The target was a HIT domain-containing protein from the Parcubacteria group.

Target sequence: MMYNMTRKKKSVNIKNAEIVKREAYVNVLKKITKEGMCPFCEKHLMKHHPNPIIFKGNHWLVTENGWPYEGTKQHFLLIPRKHIESIEQIKAESWSELQRHLRKLQKEYPFAGGTFFIRSGDVKYTGATVQHLHANVVVGKKRNKITDAIRVVIGFKKGPSS

Starting minibinder sequence: SEEEKKVEITLLLTEDQAKRLEKDLKKFLKKMKGVKISFKPKKKKSKKPKPGEKQKYILKATLSKSQVGWFFIFIDQVLQRIGVVEGVSAEIN

Computed backbone of the complex, before any changes:
Amino acid sequence: MMYNMTRKKKSVNIKNAEIVKREAYVNVLKKITKEGMCPFCEKHLMKHHPNPIIFKGNHWLVTENGWPYEGTKQHFLLIPRKHIESIEQIKAESWSELQRHLRKLQKEYPFAGGTFFIRSGDVKYTGATVQHLHANVVVGKKRNKITDAIRVVIGFKKGPSS
Amino acid sequence: SEEEKKVEITLLLTEDQAKRLEKDLKKFLKKMKGVKISFKPKKKKSKKPKPGEKQKYILKATLSKSQVGWFFIFIDQVLQRIGVVEGVSAEIN
Repeated sequence: MMYNMTRKKKSVNIKNAEIVKREAYVNVLKKITKEGMCPFCEKHLMKHHPNPIIFKGNHWLVTENGWPYEGTKQHFLLIPRKHIESIEQIKAESWSELQRHLRKLQKEYPFAGGTFFIRSGDVKYTGATVQHLHANVVVGKKRNKITDAIRVVIGFKKGPSS
Repeated sequence: SEEEKKVEITLLLTEDQAKRLEKDLKKFLKKMKGVKISFKPKKKKSKKPKPGEKQKYILKATLSKSQVGWFFIFIDQVLQRIGVVEGVSAEIN
């Protein structure tokens, strides 16, 4: 919605400035990758990730998320060793390895149910923080009388103003 | 030995959101060594802000190049948790 220029200056300016700054912030998230600061590239991951690597294959690393979604019982990350940003970049042999890691994960860290998902592509659309592709296995608590859902952003209903 | 980076993040926060962010920054510093952080209002006010009133805050961090991405993973998760979806800008130098 575009306000008329004769409207209250503070209201219009504040809203426009906040929208522009939000886009600029997301661009900084993408810039981190482009300037060699990607946290999920293996050099930086191995140096700073607070949790041990559970499984290490030719194509994927499996670990626990250092900052899991609030309320999760378990949050696993599966991270390609090469910096790729979208699921179509995963080669067949890499998919096969991922499947094997997921089977091992269920065997060694059994859970009755969880959610597997990948945010693929531009973080402006997915709400992910890191452009480097990563798969998630998120395990919550058993549903009960007082149900509180784990909530994550998977997309946006309205895009930025062009 | 590693290249040092300076990050500046400008935020529009209520006093409550700022207190929650400050508390969470301690968690990051516990996990990440060698990081210097400064977090304060951009302009000193003569009066305490009203409840729910947003002010501009400046978060500055000095950290290694390899830590920058991890800092933003943490910040973005905190901002989502405390409900900050707009009024954020950042700069890396």

All structures and binding outcomes described here were computed predictions, not measurements.

The first mutant combined M32N and V88Q, and the predicted effect was much weaker binding. The binder's Met32 had rested against target His48, and its Val88 against target Tyr25. Neither polar replacement found a lasting partner, and the binder shifted. Losing two hydrophobic contacts plausibly explained the drop, though their shares could not be separated.

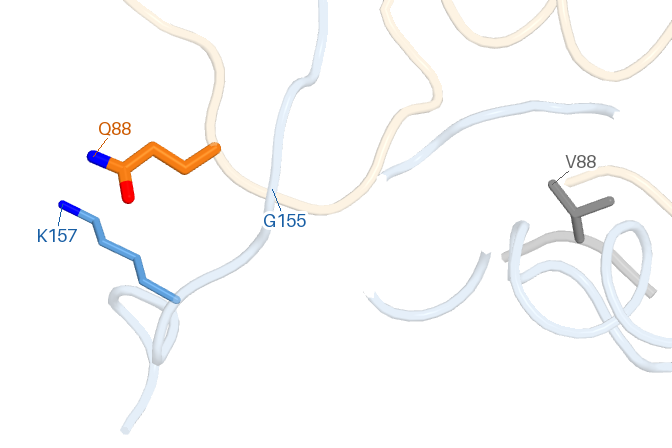
V88Q with target Gly155 and Lys157, the old binder overlaid on the new pose, showing the old side chain in gray, the new one in orange and target residues in blue. Here and below, any dashes link polar atoms that lie close in one sampled model; the text goes by what most predictions agree on, which may be fewer bonds.

For Q77E with A90S, the predicted verdict was reduced binding. In the binder's second helix, Gln77 had packed against target Trp67 and hydrogen-bonded to its backbone. Glutamate, whose charged side chain cannot donate a hydrogen bond, only grazed it. On the binder's fourth strand, Ser90 lost alanine's contacts with target Tyr25 and Val28.

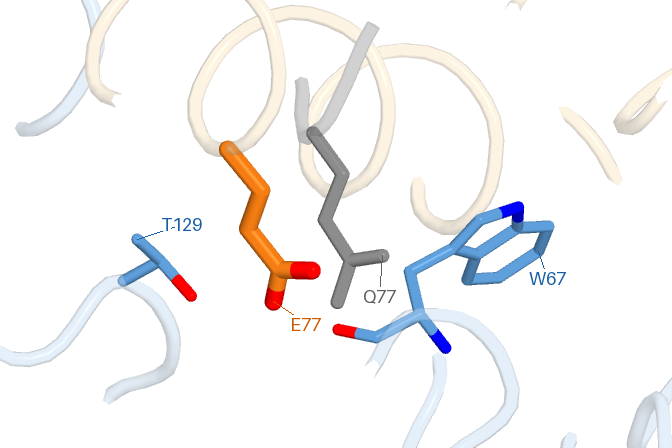
Q77E with target Trp67 and Thr129.

With V68A and I92Q, the modelled interaction was severely undermined. Binder Val68 had touched target Ile32 and Met37, while binder Ile92 lay against target Val28. The mutant could not be placed reliably, so its contacts were unknown, but removing nonpolar surface opposite this greasy patch was a plausible cause.

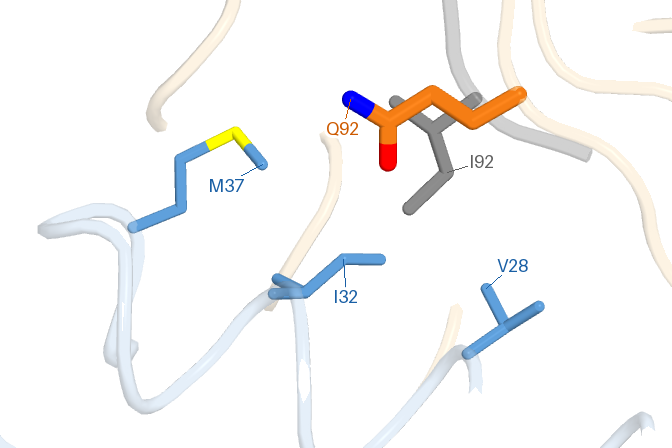
I92Q with target Val28, Ile32 and Met37.

The binder carrying S89E and I92W was predicted to be a far weaker hit than the working design, still the starting sequence. Position 89 traded target Lys21 for Ser11, and the new tryptophan reached beyond target Val28 to Lys31, Ile32 and Glu35. However, the binder moved, breaking the hydrogen bond from its Asp76 to target Tyr25 and separating its Ile73 from target Phe40. Accommodating the large ring may have disturbed more valuable contacts.

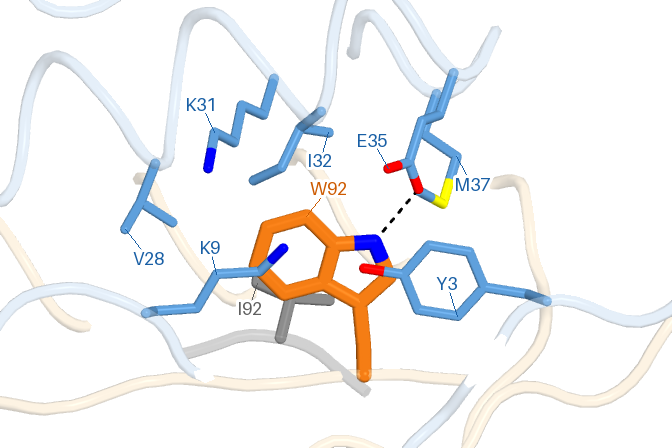
I92W with target residues including Val28, Lys31, Ile32 and Glu35.

The K31R mutant was classed as affinity-neutral in the prediction. In the binder's first helix, arginine preserved lysine's packing against target Trp67 and its hydrogen bond to the Gly66 backbone. A shifted pose and an added contact with target Pro50 brought no clear benefit, so lysine stayed.

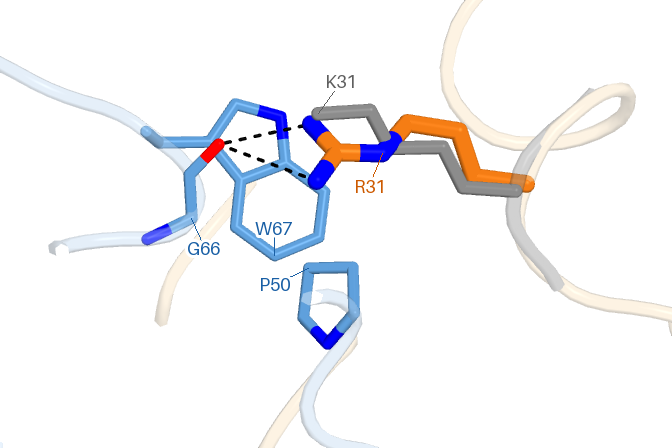
K31R with target Pro50, Gly66 and Trp67.

For T10L with R81Q, the expected effect was stronger binding. Binder Arg81 had only brushed target Glu70, whereas glutamine hydrogen-bonded to the backbone of target Arg151. Position 10, on the first strand, had no stable contact before or after. As the pose shifted, binder Arg20 formed a salt bridge with target Glu70, and binder Gln80 bonded to the backbone of target Gly127. These polar links may have supplied the gain, and both replacements entered the working design.

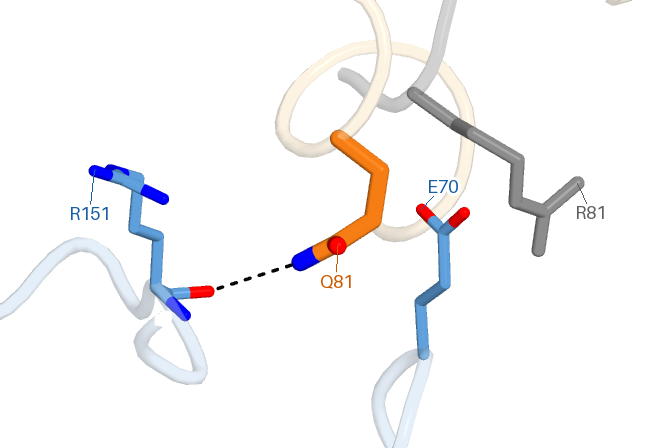
R81Q with target Glu70 and Arg151.

The computed verdict on Q77R with I92Q was reduced binding. Glutamine at binder position 77 had bonded to the backbones of target Trp67 and Pro68, and arginine kept only the first bond. Binder Gln92 lost target Val28, while nearby Val88 and Ala90 also lost their packing, suggesting that the fourth strand had loosened from the target.

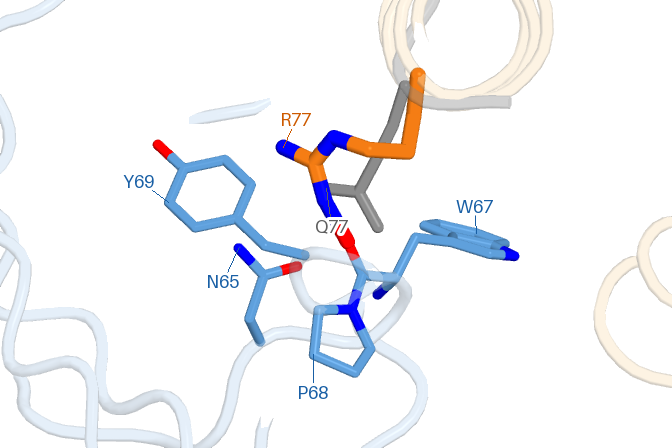
Q77R with target Asn65, Trp67, Pro68 and Tyr69.

G69H and E86N together greatly undermined the predicted interaction. Binder Gly69 had skimmed target Ile32, Met37 and Pro39, and histidine pressed against them all. The binder shifted, losing contacts from its Glu2 to target Lys47 and its Met32 to target His48. Its loop position 86 went from no stable contact to grazing target Arg22. Crowding at position 69 was one plausible explanation.

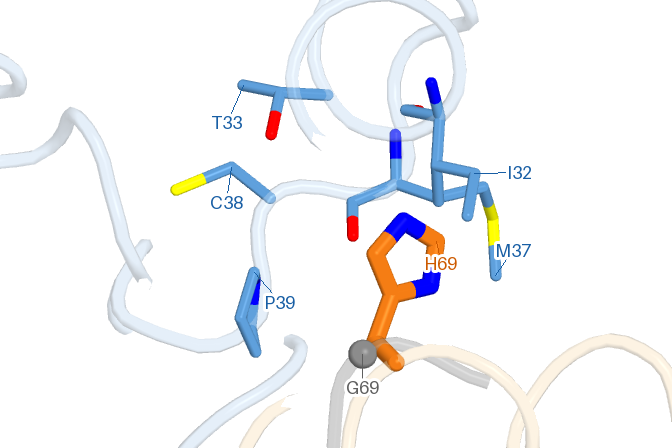
G69H with target residues including Ile32, Met37 and Pro39.

The binder with W70F was a stronger predicted hit than the working design. On the second helix, phenylalanine kept tryptophan's contacts with target Pro39, His48, His49 and Trp67, gave up Phe40 and Leu45, and added His44. The smaller side chain perhaps sat more comfortably among these rings. W70F was carried forward.

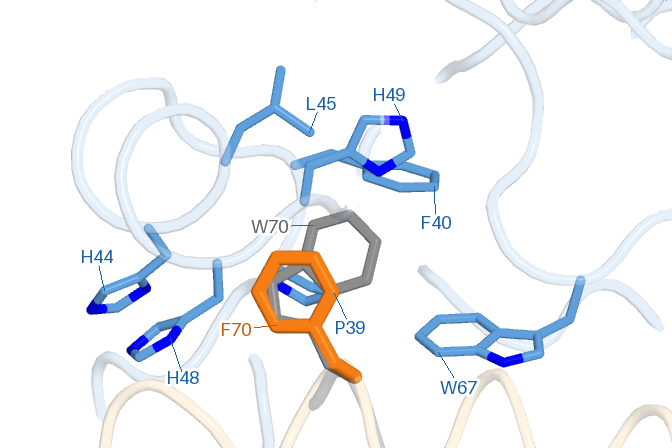
W70F with target Pro39, Phe40, His44, Leu45, His48, His49 and Trp67.

The mutant pairing K42Y with F70M was computed to be affinity-neutral and was set aside. The binder's loop position 42 had no lasting contact in either form. Methionine retained only target His49 and Trp67 from phenylalanine's partners, hinting that a flexible hydrophobic chain could stand in for the ring.

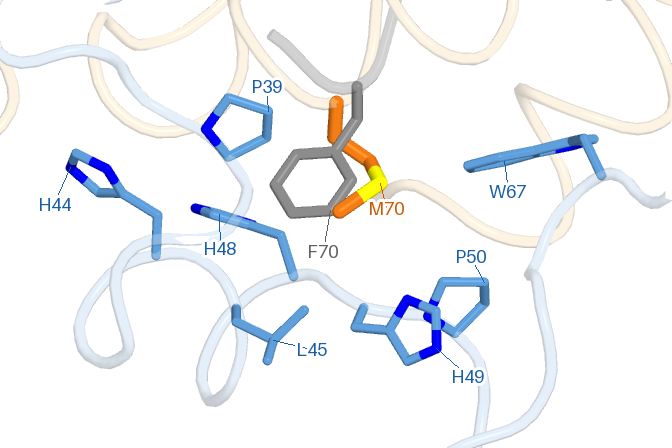
F70M with target residues including Pro39, His48, His49 and Trp67.

E2Q with I92L was expected to make binding neither stronger nor weaker. Binder Gln2 gave up the salt bridge to target Lys47. Leucine at binder position 92 kept target Val28 and Met37 and added Lys31, also bonding to it through its own backbone. The effects may have cancelled or both been small, and neither replacement was kept.

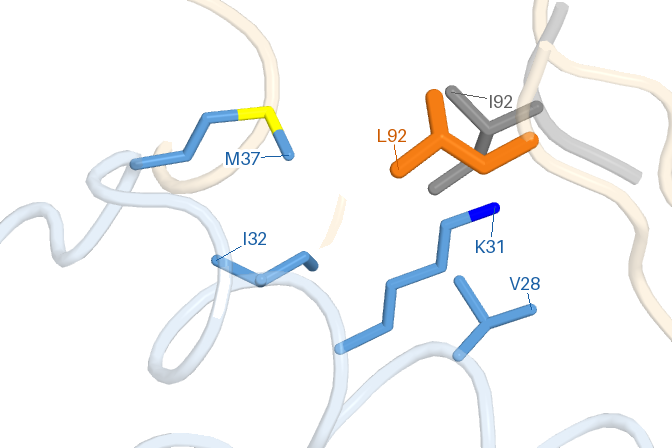
I92L with target Val28, Lys31, Ile32 and Met37.

For L10M with V88M, the predicted verdict was unchanged binding, and the working design stood. Binder position 10 lost only a glancing touch on target Ala17. At position 88, methionine leaned on target Tyr25 as valine had, preserving a contact that the earlier glutamine had lost.

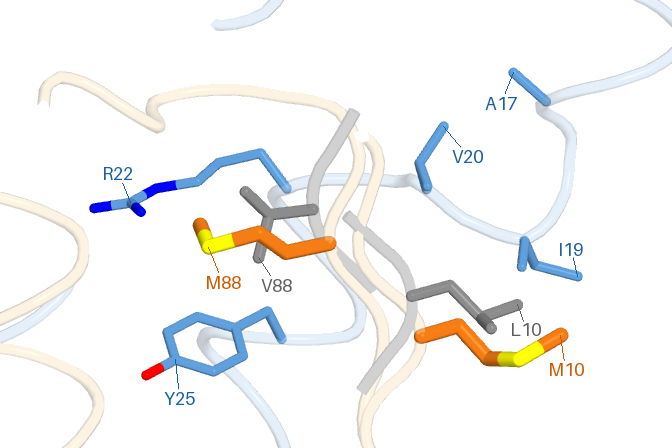
V88M and L10M with target Ala17, Ile19, Val20, Arg22 and Tyr25.

With S46G and F70W, the modelled interaction was undermined. The binder's loop position 46 made no stable contact either way. Tryptophan regained target Phe40 and Leu45 but lost His44. Although glycine might have contributed, the result agreed with the earlier single replacement favoring phenylalanine.

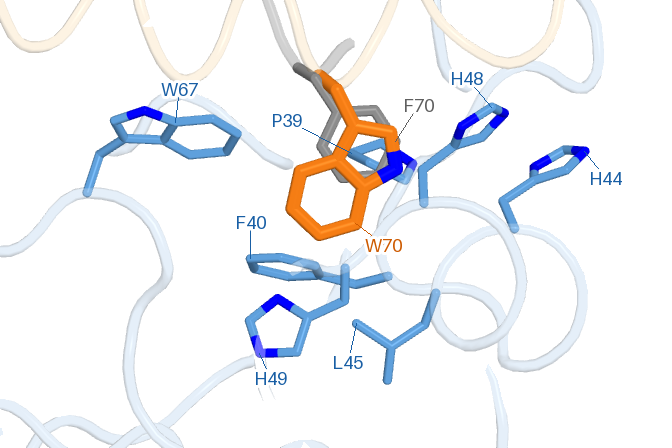
F70W with target residues including Phe40, His44, Leu45 and Trp67.

The binder with K56V was predicted to be a hit comparable to the working design. Lys56, on its third strand, had formed a salt bridge with target Glu18, while valine found no steady partner. The bridge appeared dispensable, but the mutant was not adopted.

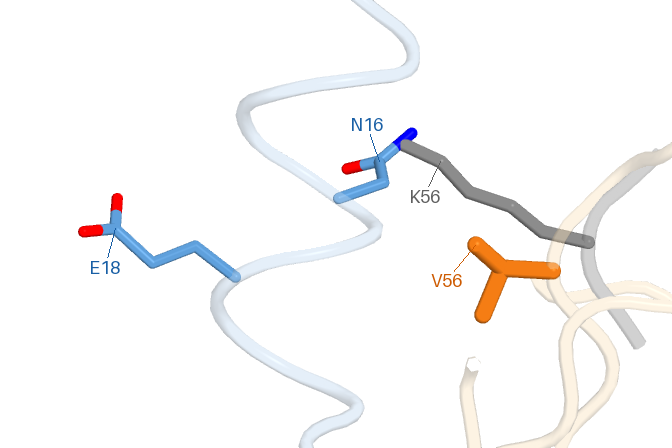
K56V with target Asn16 and Glu18.

The mutant combining K56V with F71L was classed as affinity-enhancing in the prediction. This time binder Val56, again lacking the bridge to target Glu18, settled against target Ile19. Binder Leu10 engaged target Ile19 and Arg22, and binder Glu8 formed a salt bridge with that arginine. Since K56V alone had been neutral, F71L seemed to matter, by itself or together with valine. Yet position 71 had no stable target contact before or after, so the contacts did not reveal how. Both replacements were kept.

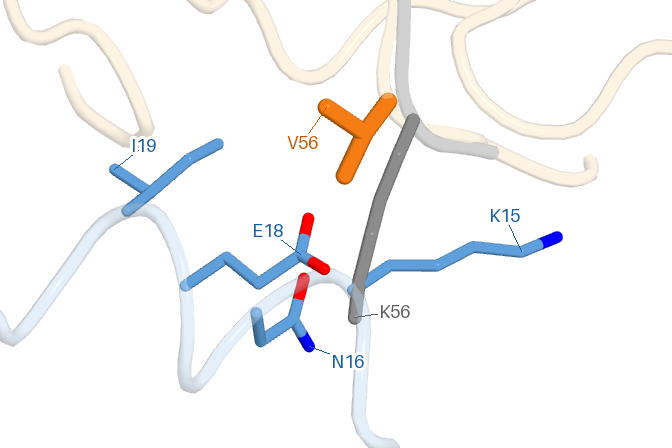
K56V with target Lys15, Asn16, Glu18 and Ile19.

When F70N was paired with D76H, the predicted effect was weaker binding. Small, polar asparagine kept only target Trp67 from phenylalanine's partners. Binder Asp76 had hydrogen-bonded to target Tyr25 and Thr129, and histidine exchanged the latter bond for one to the target's Gly127 backbone. Either the lost packing or the altered bonding could have been responsible.

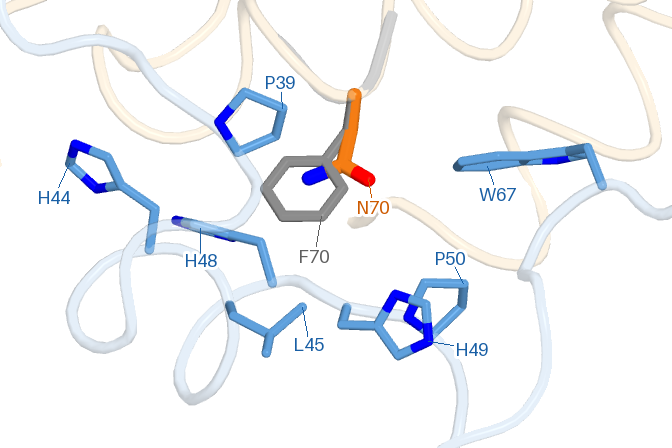
F70N with target residues including Pro39, His44, His48, His49 and Trp67.

The best design overall carried T10L, K56V, W70F, F71L and R81Q. It had a confidently modelled interface and was predicted to bind far better than the start.

Final sequence: SEEEKKVEILLLLTEDQAKRLEKDLKKFLKKMKGVKISFKPKKKKSKKPKPGEKQVYILKATLSKSQVGFLFIFIDQVLQQIGVVEGVSAEIN

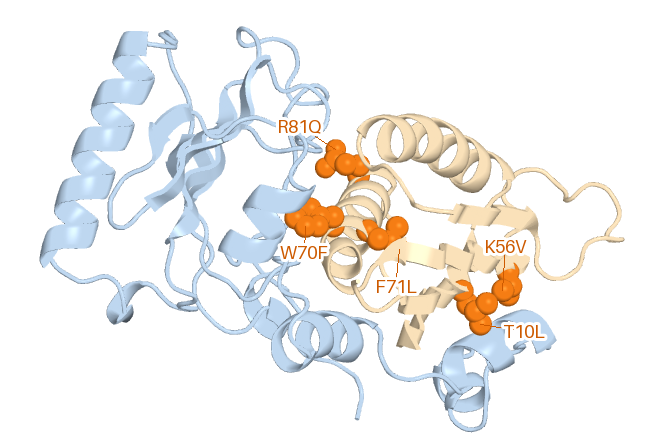
The final complex, with the target in pale blue, the binder in pale orange and side chains that differ from the start as orange spheres.

The predictions favored an interface built around the binder's second helix, with hydrophobic Val68, Phe72, Ile73 and Phe74 covering a target surface that included Tyr25, Ile32, Met37, Pro39 and Trp67. At binder position 70, phenylalanine beat tryptophan, and methionine appeared tolerable. Farther along the helix, the favored side chains were polar: Asp76 bonded to target Tyr25 and Thr129, and glutamines at 77, 80 and 81 bonded to the backbone of target loops.

Beside the helix, the predictions favored nonpolar residues at binder positions 88, 90 and 92, facing target Tyr25, Val28 and Met37. The best design also set its Leu10 and Val56 against target Ile19, with leucine at binder position 71 perhaps helping indirectly.

The warnings all came from paired replacements, so individual blame remained uncertain. On the binder, the predictions argued against polar residues at 32, 70, 88, 90 or 92, a charge at 77, a smaller side chain at 68, and much added bulk at 69 or 92, where new local contacts came with losses elsewhere.